The target was the Cro protein.

Target sequence: MSYGLEWQPQGVRNTLATNNIETVAELARFLGVGSSTVYDAFDRNWAGRATPTLIDAMCQKFGIPMSQIVVEPMTKARPKQIRARRAVTVV

Starting nanobody (VHH), numbered sequentially along the chain like the target: QVQLVESGGGLVQAGGSLRLSCAASGSTSSMFLVGWYRQAPGKQRDFLAVIGSRGGTNYADSVKGRFTISRDNAKNTAYLQMNSLKVEDTAVYYCAARFDKWSSEQYWGQGTQVTVSS

Computed backbone of the complex, before any changes:
């Protein structure tokens, strides 16, 4: 077994759908990254390893916590008590 | 100038319900994507829910099943129906909206206080 964070595929697909993003080119454009950065994740339909750079870009640009798009590691912390912290105060 | 105005906050007993509203003014177009966040004193702001221009929604696990986000595009307004409220839901609730698919710029409301008493 290898370690690493994995995408939560339905969470990612829901995020893309709510943002009307359907293609590699659209996602790369929205995130401000090269298409090669997102291609493999898109090609595998988000069934695989989540990379730190892409996690960070998606959380920041979509305004969502990591828990919406990444499977939390298997620990015995209380479920639903673990929340991604991403908000930067504005106003 | 785009402004978001939240309303509907207040004091409610645990187990009760509130409906928050977020109205956008100063924009010639509907909100592209709008969401709700909250911040309790001394805590970071938490994501709650978001609704897209085509009606798709996402919820944080902590509120799924209790909170419902909706929108009325004719009024350029979003709503958060909050049921089965708990003391830990006490916070300032903010709406945030994007008006463009290609910009991540969010416009934020001033916040409305929700206080849940036991």
């Amino acid at each position: 077994m290898s370690y690493g964070l994995e995408w939560q595929p339905q969470g990612v697909r829901n995020t893309l759908a709510t943002n009307n993003i359907e293609t590699v080119a659209e996602l790369a454009r929205f995130l401000g990254v090269g298409s090669s950065t997102v291609y493999d994740a898109f090609d595998r339909n988000w069934a695989g390893r989540a990379t730190p750079t892409l996690i960070d870009a998606m959380c920041q640009k979509f305004g969502i916590p990591m828990s919406q798009i990444v499977v939390e590691p298997m620990t015995k912390a209380r479920p639903k008590q673990i929340r991604a912290r991403r908000a930067v105060t504005v106003v | 100038q785009v402004q978001l105005v939240e309303s509907g906050g207040g004091l409610v007993q645990a187990g009760g319900s509130l409906r928050l509203s977020c109205a956008a003014s100063g924009s010639t177009s509907s909100m592209f994507l709008v969401g709700w966040y909250r911040q309790a004193p001394g805590k970071q702001r938490d994501f709650l829910a978001v609704i897209g221009s085509r009606g798709g929604t996402n919820y944080a696990d902590s509120v799924k099943g209790r909170f419902t986000i909706s929108r009325d595009n004719a009024k350029n307004t979003a709503y958060l129906q909050m049921n089965s409220l708990k003391v830990e839901d006490t916070a300032v609730y903010y709406c945030a909206a994007r008006f463009d698919k290609w910009s991540s710029e969010q416009y934020w409301g001033q916040g409305t206080q929700v206080t849940v008493s036991s």

All structures and all gains or losses in binding described here were computed, and none was checked by experiment.

## Step 1: N58G and Y59W

The starting nanobody served as the first reference, and N58G and Y59W altered its CDR2. Asn58 had brushed the target's Asn14, Thr15, Thr18 and Gln68, while Tyr59 had only grazed Gln68. The variant was a poorer predicted binder and was dropped. Trp59 hydrogen-bonded to Gln68 through its backbone, but Gly58 made no lasting contact, the pose shifted, and framework Phe47 lost the target's Ile64. Added flexibility at 58 or added bulk at 59 may have unseated this edge.

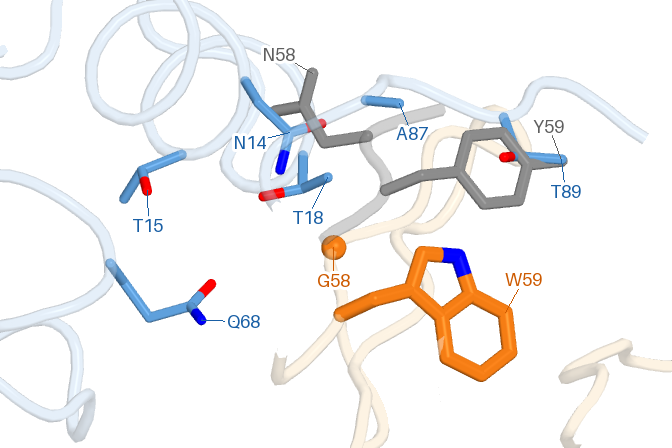
N58G and Y59W near the target's Asn14, Thr15, Thr18 and Gln68, with old side chains in gray, new ones in orange and target residues in blue. Dashes in these pictures mark polar contacts in a single prediction; the text counts only contacts that most of the models share.

## Step 2: K101R and S103T

K101R and S103T both fell in CDR3. Lys101 had rested against the target's Asn20, hydrogen-bonded to its backbone and formed a salt bridge with Glu26; Ser103 had lightly touched Phe30. Conservative as they looked, the substitutions gave a far poorer predicted binder. Arg101 kept the polar interactions but no longer packed against Asn20, and Thr103 remained peripheral. Arginine's broad, flat tip may have fitted less well than lysine's slender chain, although this small change in contacts hardly explained so large a loss.

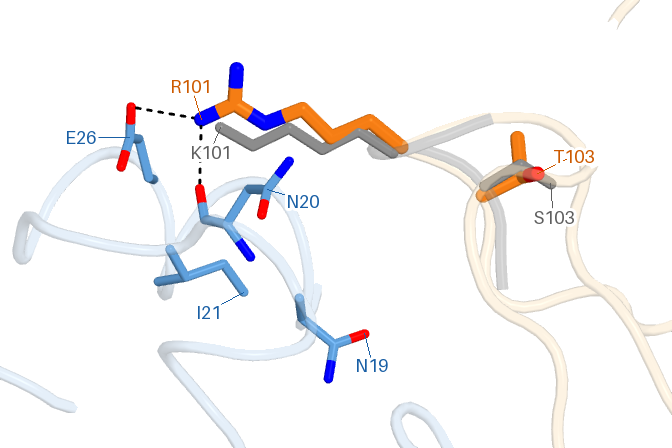
K101R and S103T, with the target's Asn19, Asn20, Ile21 and Glu26.

## Step 3: N58D and S104A

N58D placed a negative charge in CDR2, where Asn58 had only skimmed the target, and S104A removed a hydroxyl from a CDR3 residue lying against the target's Phe30 and Lys61. The result was a better predicted binder, and it became the reference. Asp58 settled against Asn14 and hydrogen-bonded to Gln68, while Ala104 kept serine's contacts. A carboxylate is a good hydrogen-bond acceptor for amide side chains, and a methyl group suits an aromatic neighbour, so either substitution could have contributed.

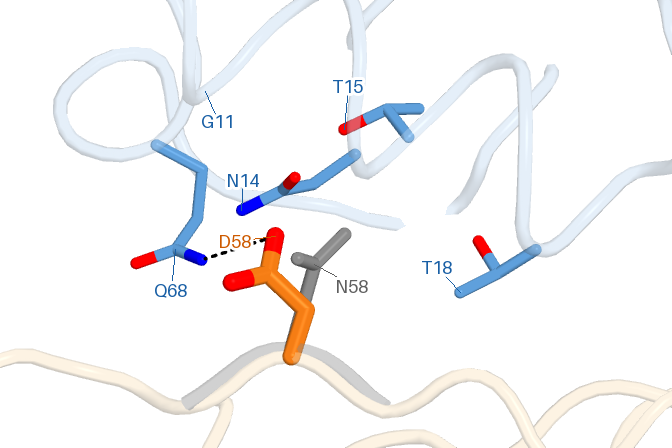
N58D beside the target's Gly11, Asn14, Thr15, Thr18 and Gln68.

## Step 4: W102Y

W102Y exchanged one aromatic residue for another in CDR3, where Trp102 had lain across Glu26, Arg29 and Phe30 of a target helix. This alone made the nanobody a far poorer predicted binder. The variant could not be placed reliably on the target. Tryptophan's fused rings can cover both a phenyl ring and the aliphatic stems of charged residues, and tyrosine probably spanned too little of that surface.

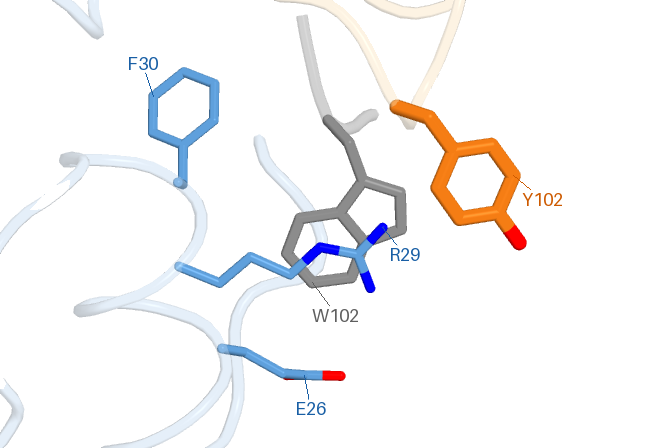
W102Y overlaid on the reference pose, with the target's Glu26, Arg29 and Phe30.

## Step 5: F32H and Y59H

F32H and Y59H introduced histidine into CDR1 and CDR2. Phe32 had covered the target's Asn19 and Asn20, and in the current reference the backbone of Tyr59 hydrogen-bonded to Gln68. A far poorer predicted binder emerged, with no dependable binding geometry. A backbone bond needs no particular side chain, which cast some suspicion on the smaller, more polar ring at 32, but Tyr59 might also have supported the nanobody's own structure.

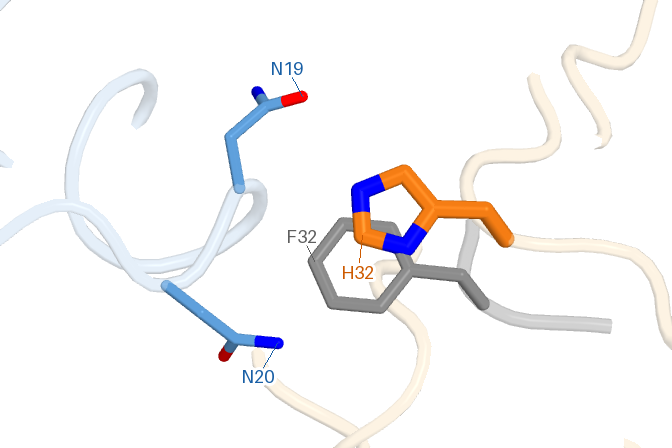
F32H next to the target's Asn19 and Asn20.

## Step 6: S53G and R98Q

S53G removed a CDR2 hydroxyl that had hydrogen-bonded to the target's Asn20. R98Q shortened and neutralized a CDR3 residue that had bonded to Asn19 and leaned on Phe30. The pair yielded a far poorer predicted binder whose position on the target was uncertain. Glycine has no side chain to offer a bond, and glutamine may have lacked the reach to serve both of arginine's partners.

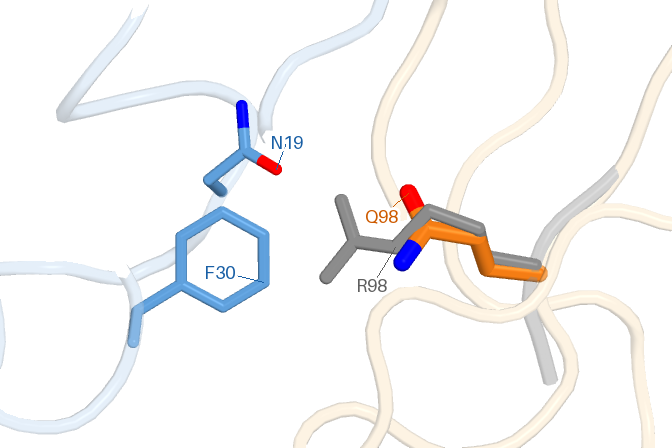
R98Q superimposed on the reference pose, beside the target's Asn19 and Phe30.

## Step 7: G56A and A104T

G56A and A104T each enlarged a small residue. Gly56 in CDR2 had just reached the target's Thr18, and Ala104 had sat against Phe30 and Lys61. The variant was neither a better nor a poorer predicted binder to any clear degree, so the reference stood. Ala56 now met Ala17 and Thr18, the nanobody's Val50 also reached Thr18, and Thr104 kept alanine's partners. However, framework Tyr37 lost its hydrogen bond to the backbone of the target's Gly63, a loss that may have offset the gains.

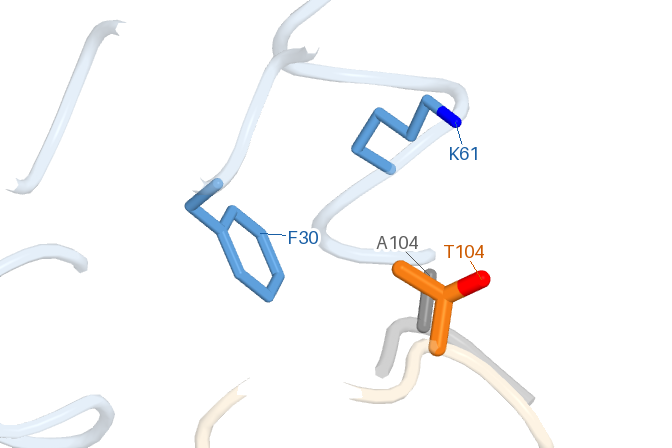
A104T with the target's Phe30 and Lys61.

## Step 8: F32I and D58E

F32I put a branched aliphatic chain in place of the ring over the target's Asn19 and Asn20. D58E lengthened the acid that had touched Asn14 and bonded to Gln68. Together they produced a far poorer predicted binder, for which no convincing complex was found. Hydrophobicity and charge were broadly preserved, so shape was the likely problem: isoleucine lacks a flat face, and glutamate may have overshot its partners.

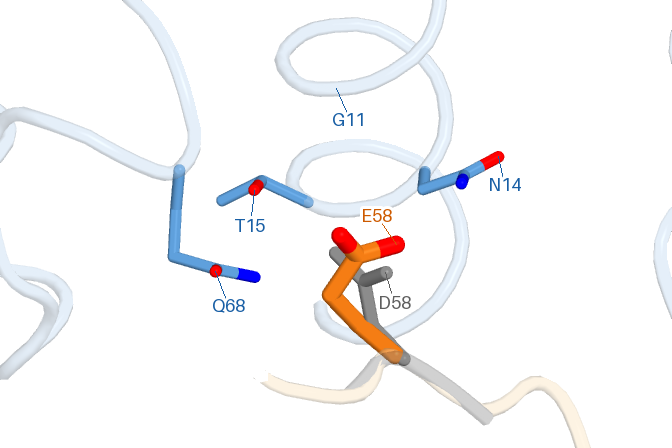
D58E laid onto the reference pose, near the target's Gly11, Asn14, Thr15 and Gln68.

## Step 9: F32N and S103W

F32N set an amide where Phe32 had contacted the target's Asn19 and Asn20, while S103W placed a large ring where Ser103 had scarcely met Phe30. This variant was a far poorer predicted binder than the reference. Its docking was unresolved, so no new hydrogen bonds or stacking could be inferred. Lost cover at 32, crowding within CDR3, or both could have been responsible.

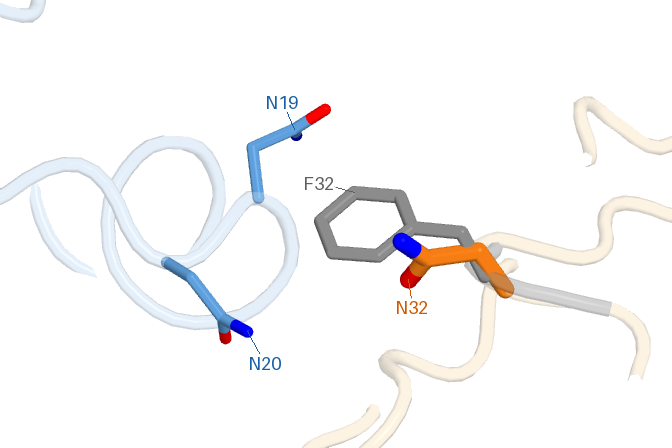
F32N overlaid on the reference pose, with the target's Asn19 and Asn20.

## Step 10: K101G and A104W

K101G deleted the side chain that had linked the target's Asn20 and Glu26, and A104W greatly enlarged the residue facing Phe30 and Lys61. The nanobody became a far poorer predicted binder and had no well-defined placement. Glycine could not supply the salt bridge and probably loosened CDR3, while tryptophan may have been too large for a site that had accommodated serine, alanine and threonine.

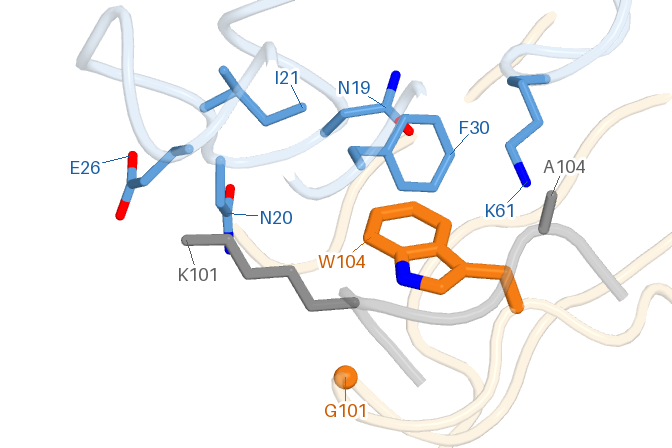
K101G and A104W on the reference pose, with the target's Asn19, Asn20, Glu26, Phe30 and Lys61.

## Step 11: Q106R

Q106R lengthened a CDR3 side chain and gave it a positive charge; Gln106 had made no persistent contact with the target. The substitution made a better predicted binder and was carried forward in the new reference. Arg106 hydrogen-bonded to the backbone of the target's Lys61 and Phe62, although the nanobody's Leu33 lost contact with Thr18. These target residues end a helix, where exposed carbonyl oxygens typically welcome a positive donor, and arginine's reach probably let it exploit them.

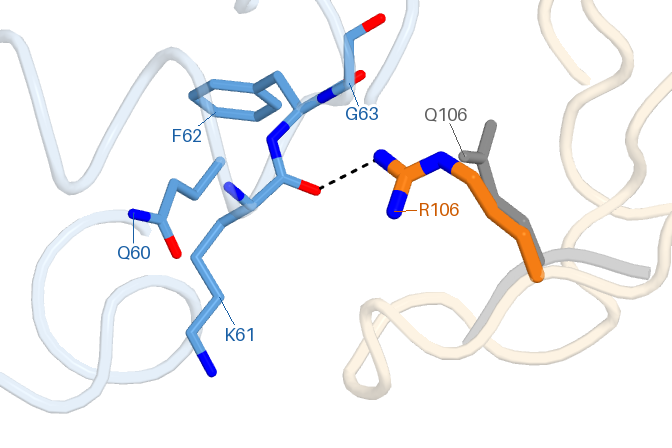
Q106R beside the target's Gln60, Lys61, Phe62 and Gly63.

## Step 12: G52K and R98P

G52K added a long, charged chain to CDR2, where Gly52 had been in slight contact with the target's Thr18. R98P replaced the arginine that had engaged Asn19 and Phe30. What resulted was a far poorer predicted binder, lacking a trustworthy pose. Lysine may have found no room so near the target helix, while proline could not reproduce arginine's hydrogen bond and may have distorted the base of CDR3.

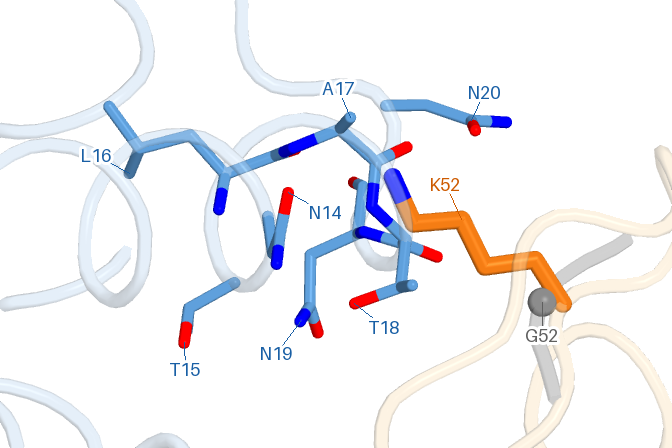
G52K superimposed on the reference pose, alongside target residues Asn14 to Asn20.

## Step 13: L33F

L33F enlarged a CDR1 residue that by now rested only against the target's Asn19. With phenylalanine there, the nanobody was a poorer predicted binder, and the leucine stayed. Phe33 touched both Thr18 and Asn19, so the contacts alone did not explain the decline. The rigid ring may have crowded this polar stretch of the target or the neighbouring nanobody loops.

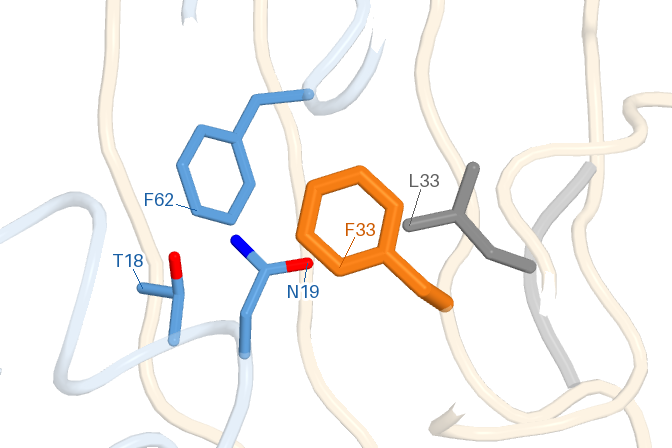
L33F with the target's Thr18, Asn19 and Phe62.

## Step 14: A104G

A104G removed only the methyl group that had lain against the target's Phe30 and Lys61. That was enough to give a far poorer predicted binder. Gly104 kept no stable contact with the target. The methyl probably filled a small space beside the aromatic ring, and glycine may also have made CDR3 too mobile.

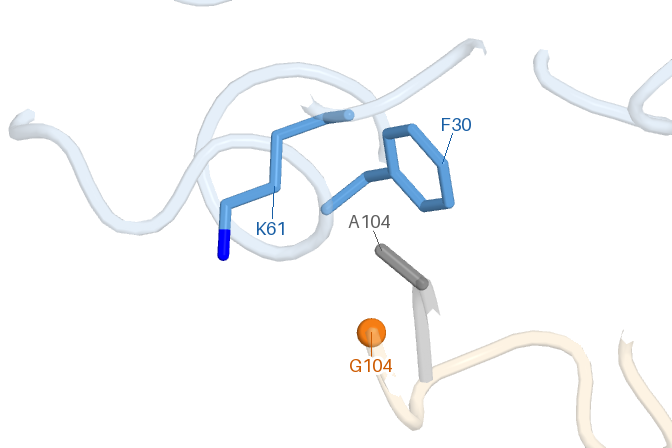
A104G facing the target's Phe30 and Lys61.

## Step 15: L33D and R54Y

L33D introduced an acid where Leu33 had touched the target's Asn19. R54Y replaced a CDR2 arginine that had lain along Asn20 and formed a salt bridge with Glu22. The combination proved a far poorer predicted binder, and its orientation on the target could not be established. Tyrosine could not maintain the ion pair, and a partly buried aspartate may have been costly to strip of water.

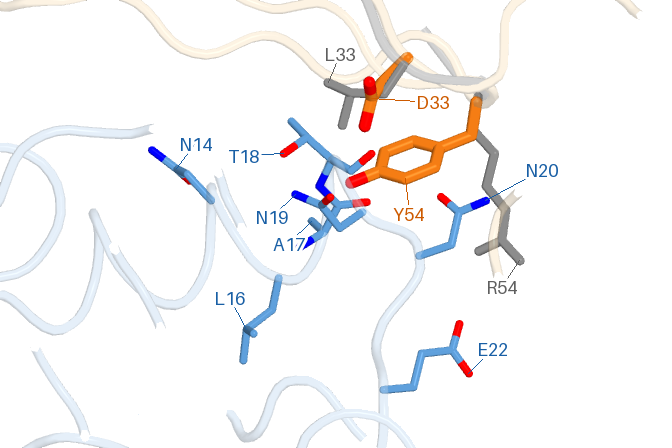
L33D and R54Y laid onto the reference pose, near the target's Thr18, Asn19, Asn20 and Glu22.

## Step 16: R54E and K101L

R54E reversed the charge facing the target's Glu22, and K101L removed the charge facing Glu26; both original residues had also contacted Asn20. The design came out a far poorer predicted binder, with no credible arrangement of the complex. Neither salt bridge could survive, and Glu54 would probably have been repelled by Glu22, though the share of each substitution was unknown.

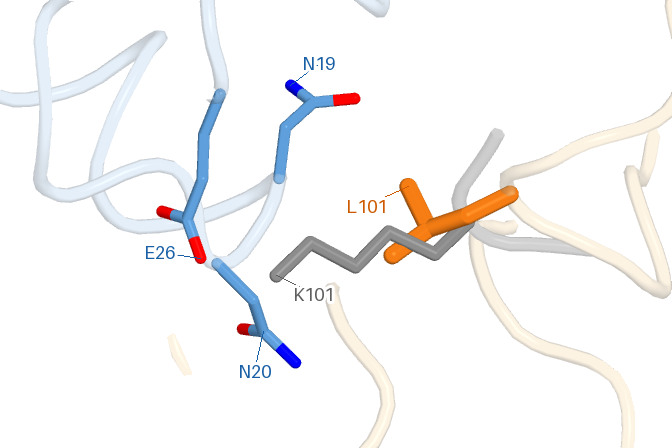
K101L overlaid on the reference pose, with the target's Asn19, Asn20 and Glu26.

## Step 17: F32T and W102R

F32T and W102R replaced the aromatic residues that had covered the target's Asn19 and Asn20 and its Glu26, Arg29 and Phe30, respectively. Again the outcome was a far poorer predicted binder without a reliable pose. Threonine offered much less surface than phenylalanine. Arginine might in principle have paired with Glu26, but it lacked the broad rings and would have brought a like charge near Arg29.

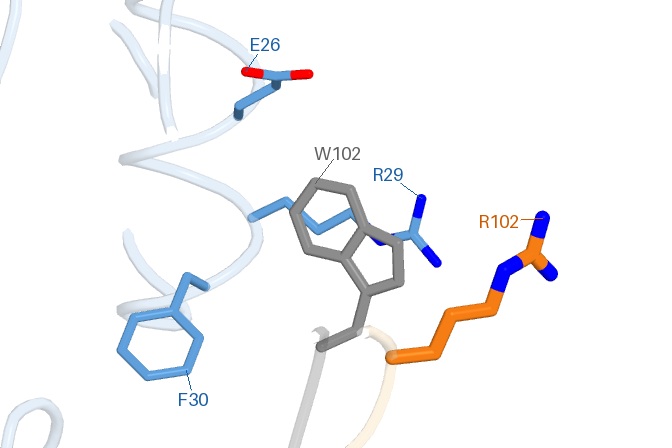
W102R on the reference pose, beside the target's Glu26, Arg29 and Phe30.

## Step 18: L33T and G56S

L33T shrank the CDR1 residue touching the target's Asn19, and G56S added a side chain where Gly56 had grazed Thr18. This pair gave a better predicted binder and was retained. Thr33 only brushed Thr18 and Asn19, whereas Ser56 nestled against Ala17 and Thr18. The nanobody's Val50 also reached Thr18, and Asp58 gained a hydrogen bond to Asn14. Less bulk at 33 and a small side chain at 56 may together have seated CDR2 more snugly, but neither was tested alone.

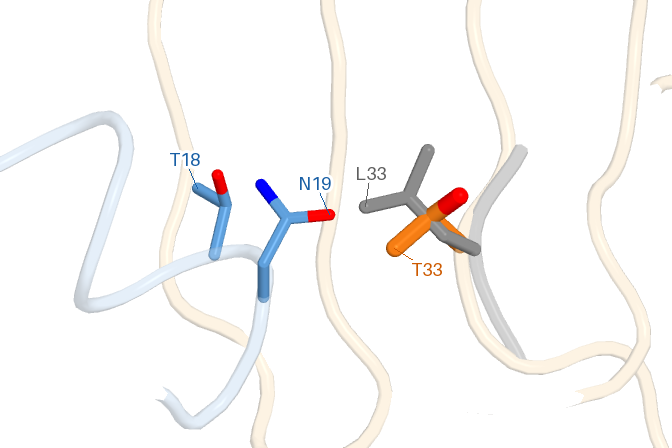
L33T next to the target's Thr18 and Asn19.

## What the target wanted from a binder

The best design was the reference after step 18, carrying L33T, G56S, N58D, S104A and Q106R. It was a far better predicted binder than the starting nanobody, with a confidently modelled interface.

Final sequence: QVQLVESGGGLVQAGGSLRLSCAASGSTSSMFTVGWYRQAPGKQRDFLAVIGSRGSTDYADSVKGRFTISRDNAKNTAYLQMNSLKVEDTAVYYCAARFDKWSAERYWGQGTQVTVSS

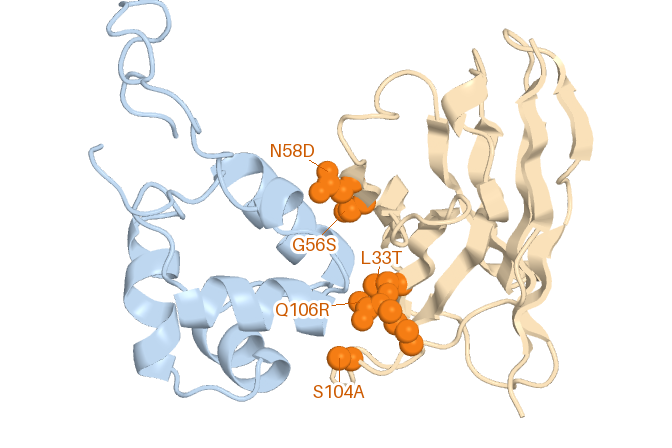
The whole final complex, with the target in pale blue, the nanobody in pale orange and side chains that differ from the start as orange spheres.

The predictions favored covering the target's Phe30 region with tryptophan at nanobody position 102 and a small side chain, such as alanine, at 104. They also favored arginine at 106, donating hydrogen bonds to the backbone of the target's Lys61 and Phe62. Single substitutions supported each of these preferences.

Around the target's Asn19 and Asn20, the favored designs kept the nanobody's Phe32, Ser53 and Arg98, with Arg54 and Lys101 pairing with the target's Glu22 and Glu26. That evidence came from paired substitutions and was less specific. Along the target's Asn14 to Thr18, compact residues did well: Val50, Ser56 and Asp58, with Thr33 nearby. The nanobody's Tyr37, Phe47 and the backbone of Tyr59 completed the interface between the target's Gly63 and Gln68.

The predictions disfavored a smaller ring at 102, glycine at 104 and phenylalanine at 33, as well as every combination that replaced Phe32 or disturbed the basic residues at 54, 98 and 101. Gains came from leaving those anchors intact and adjusting the residues around them.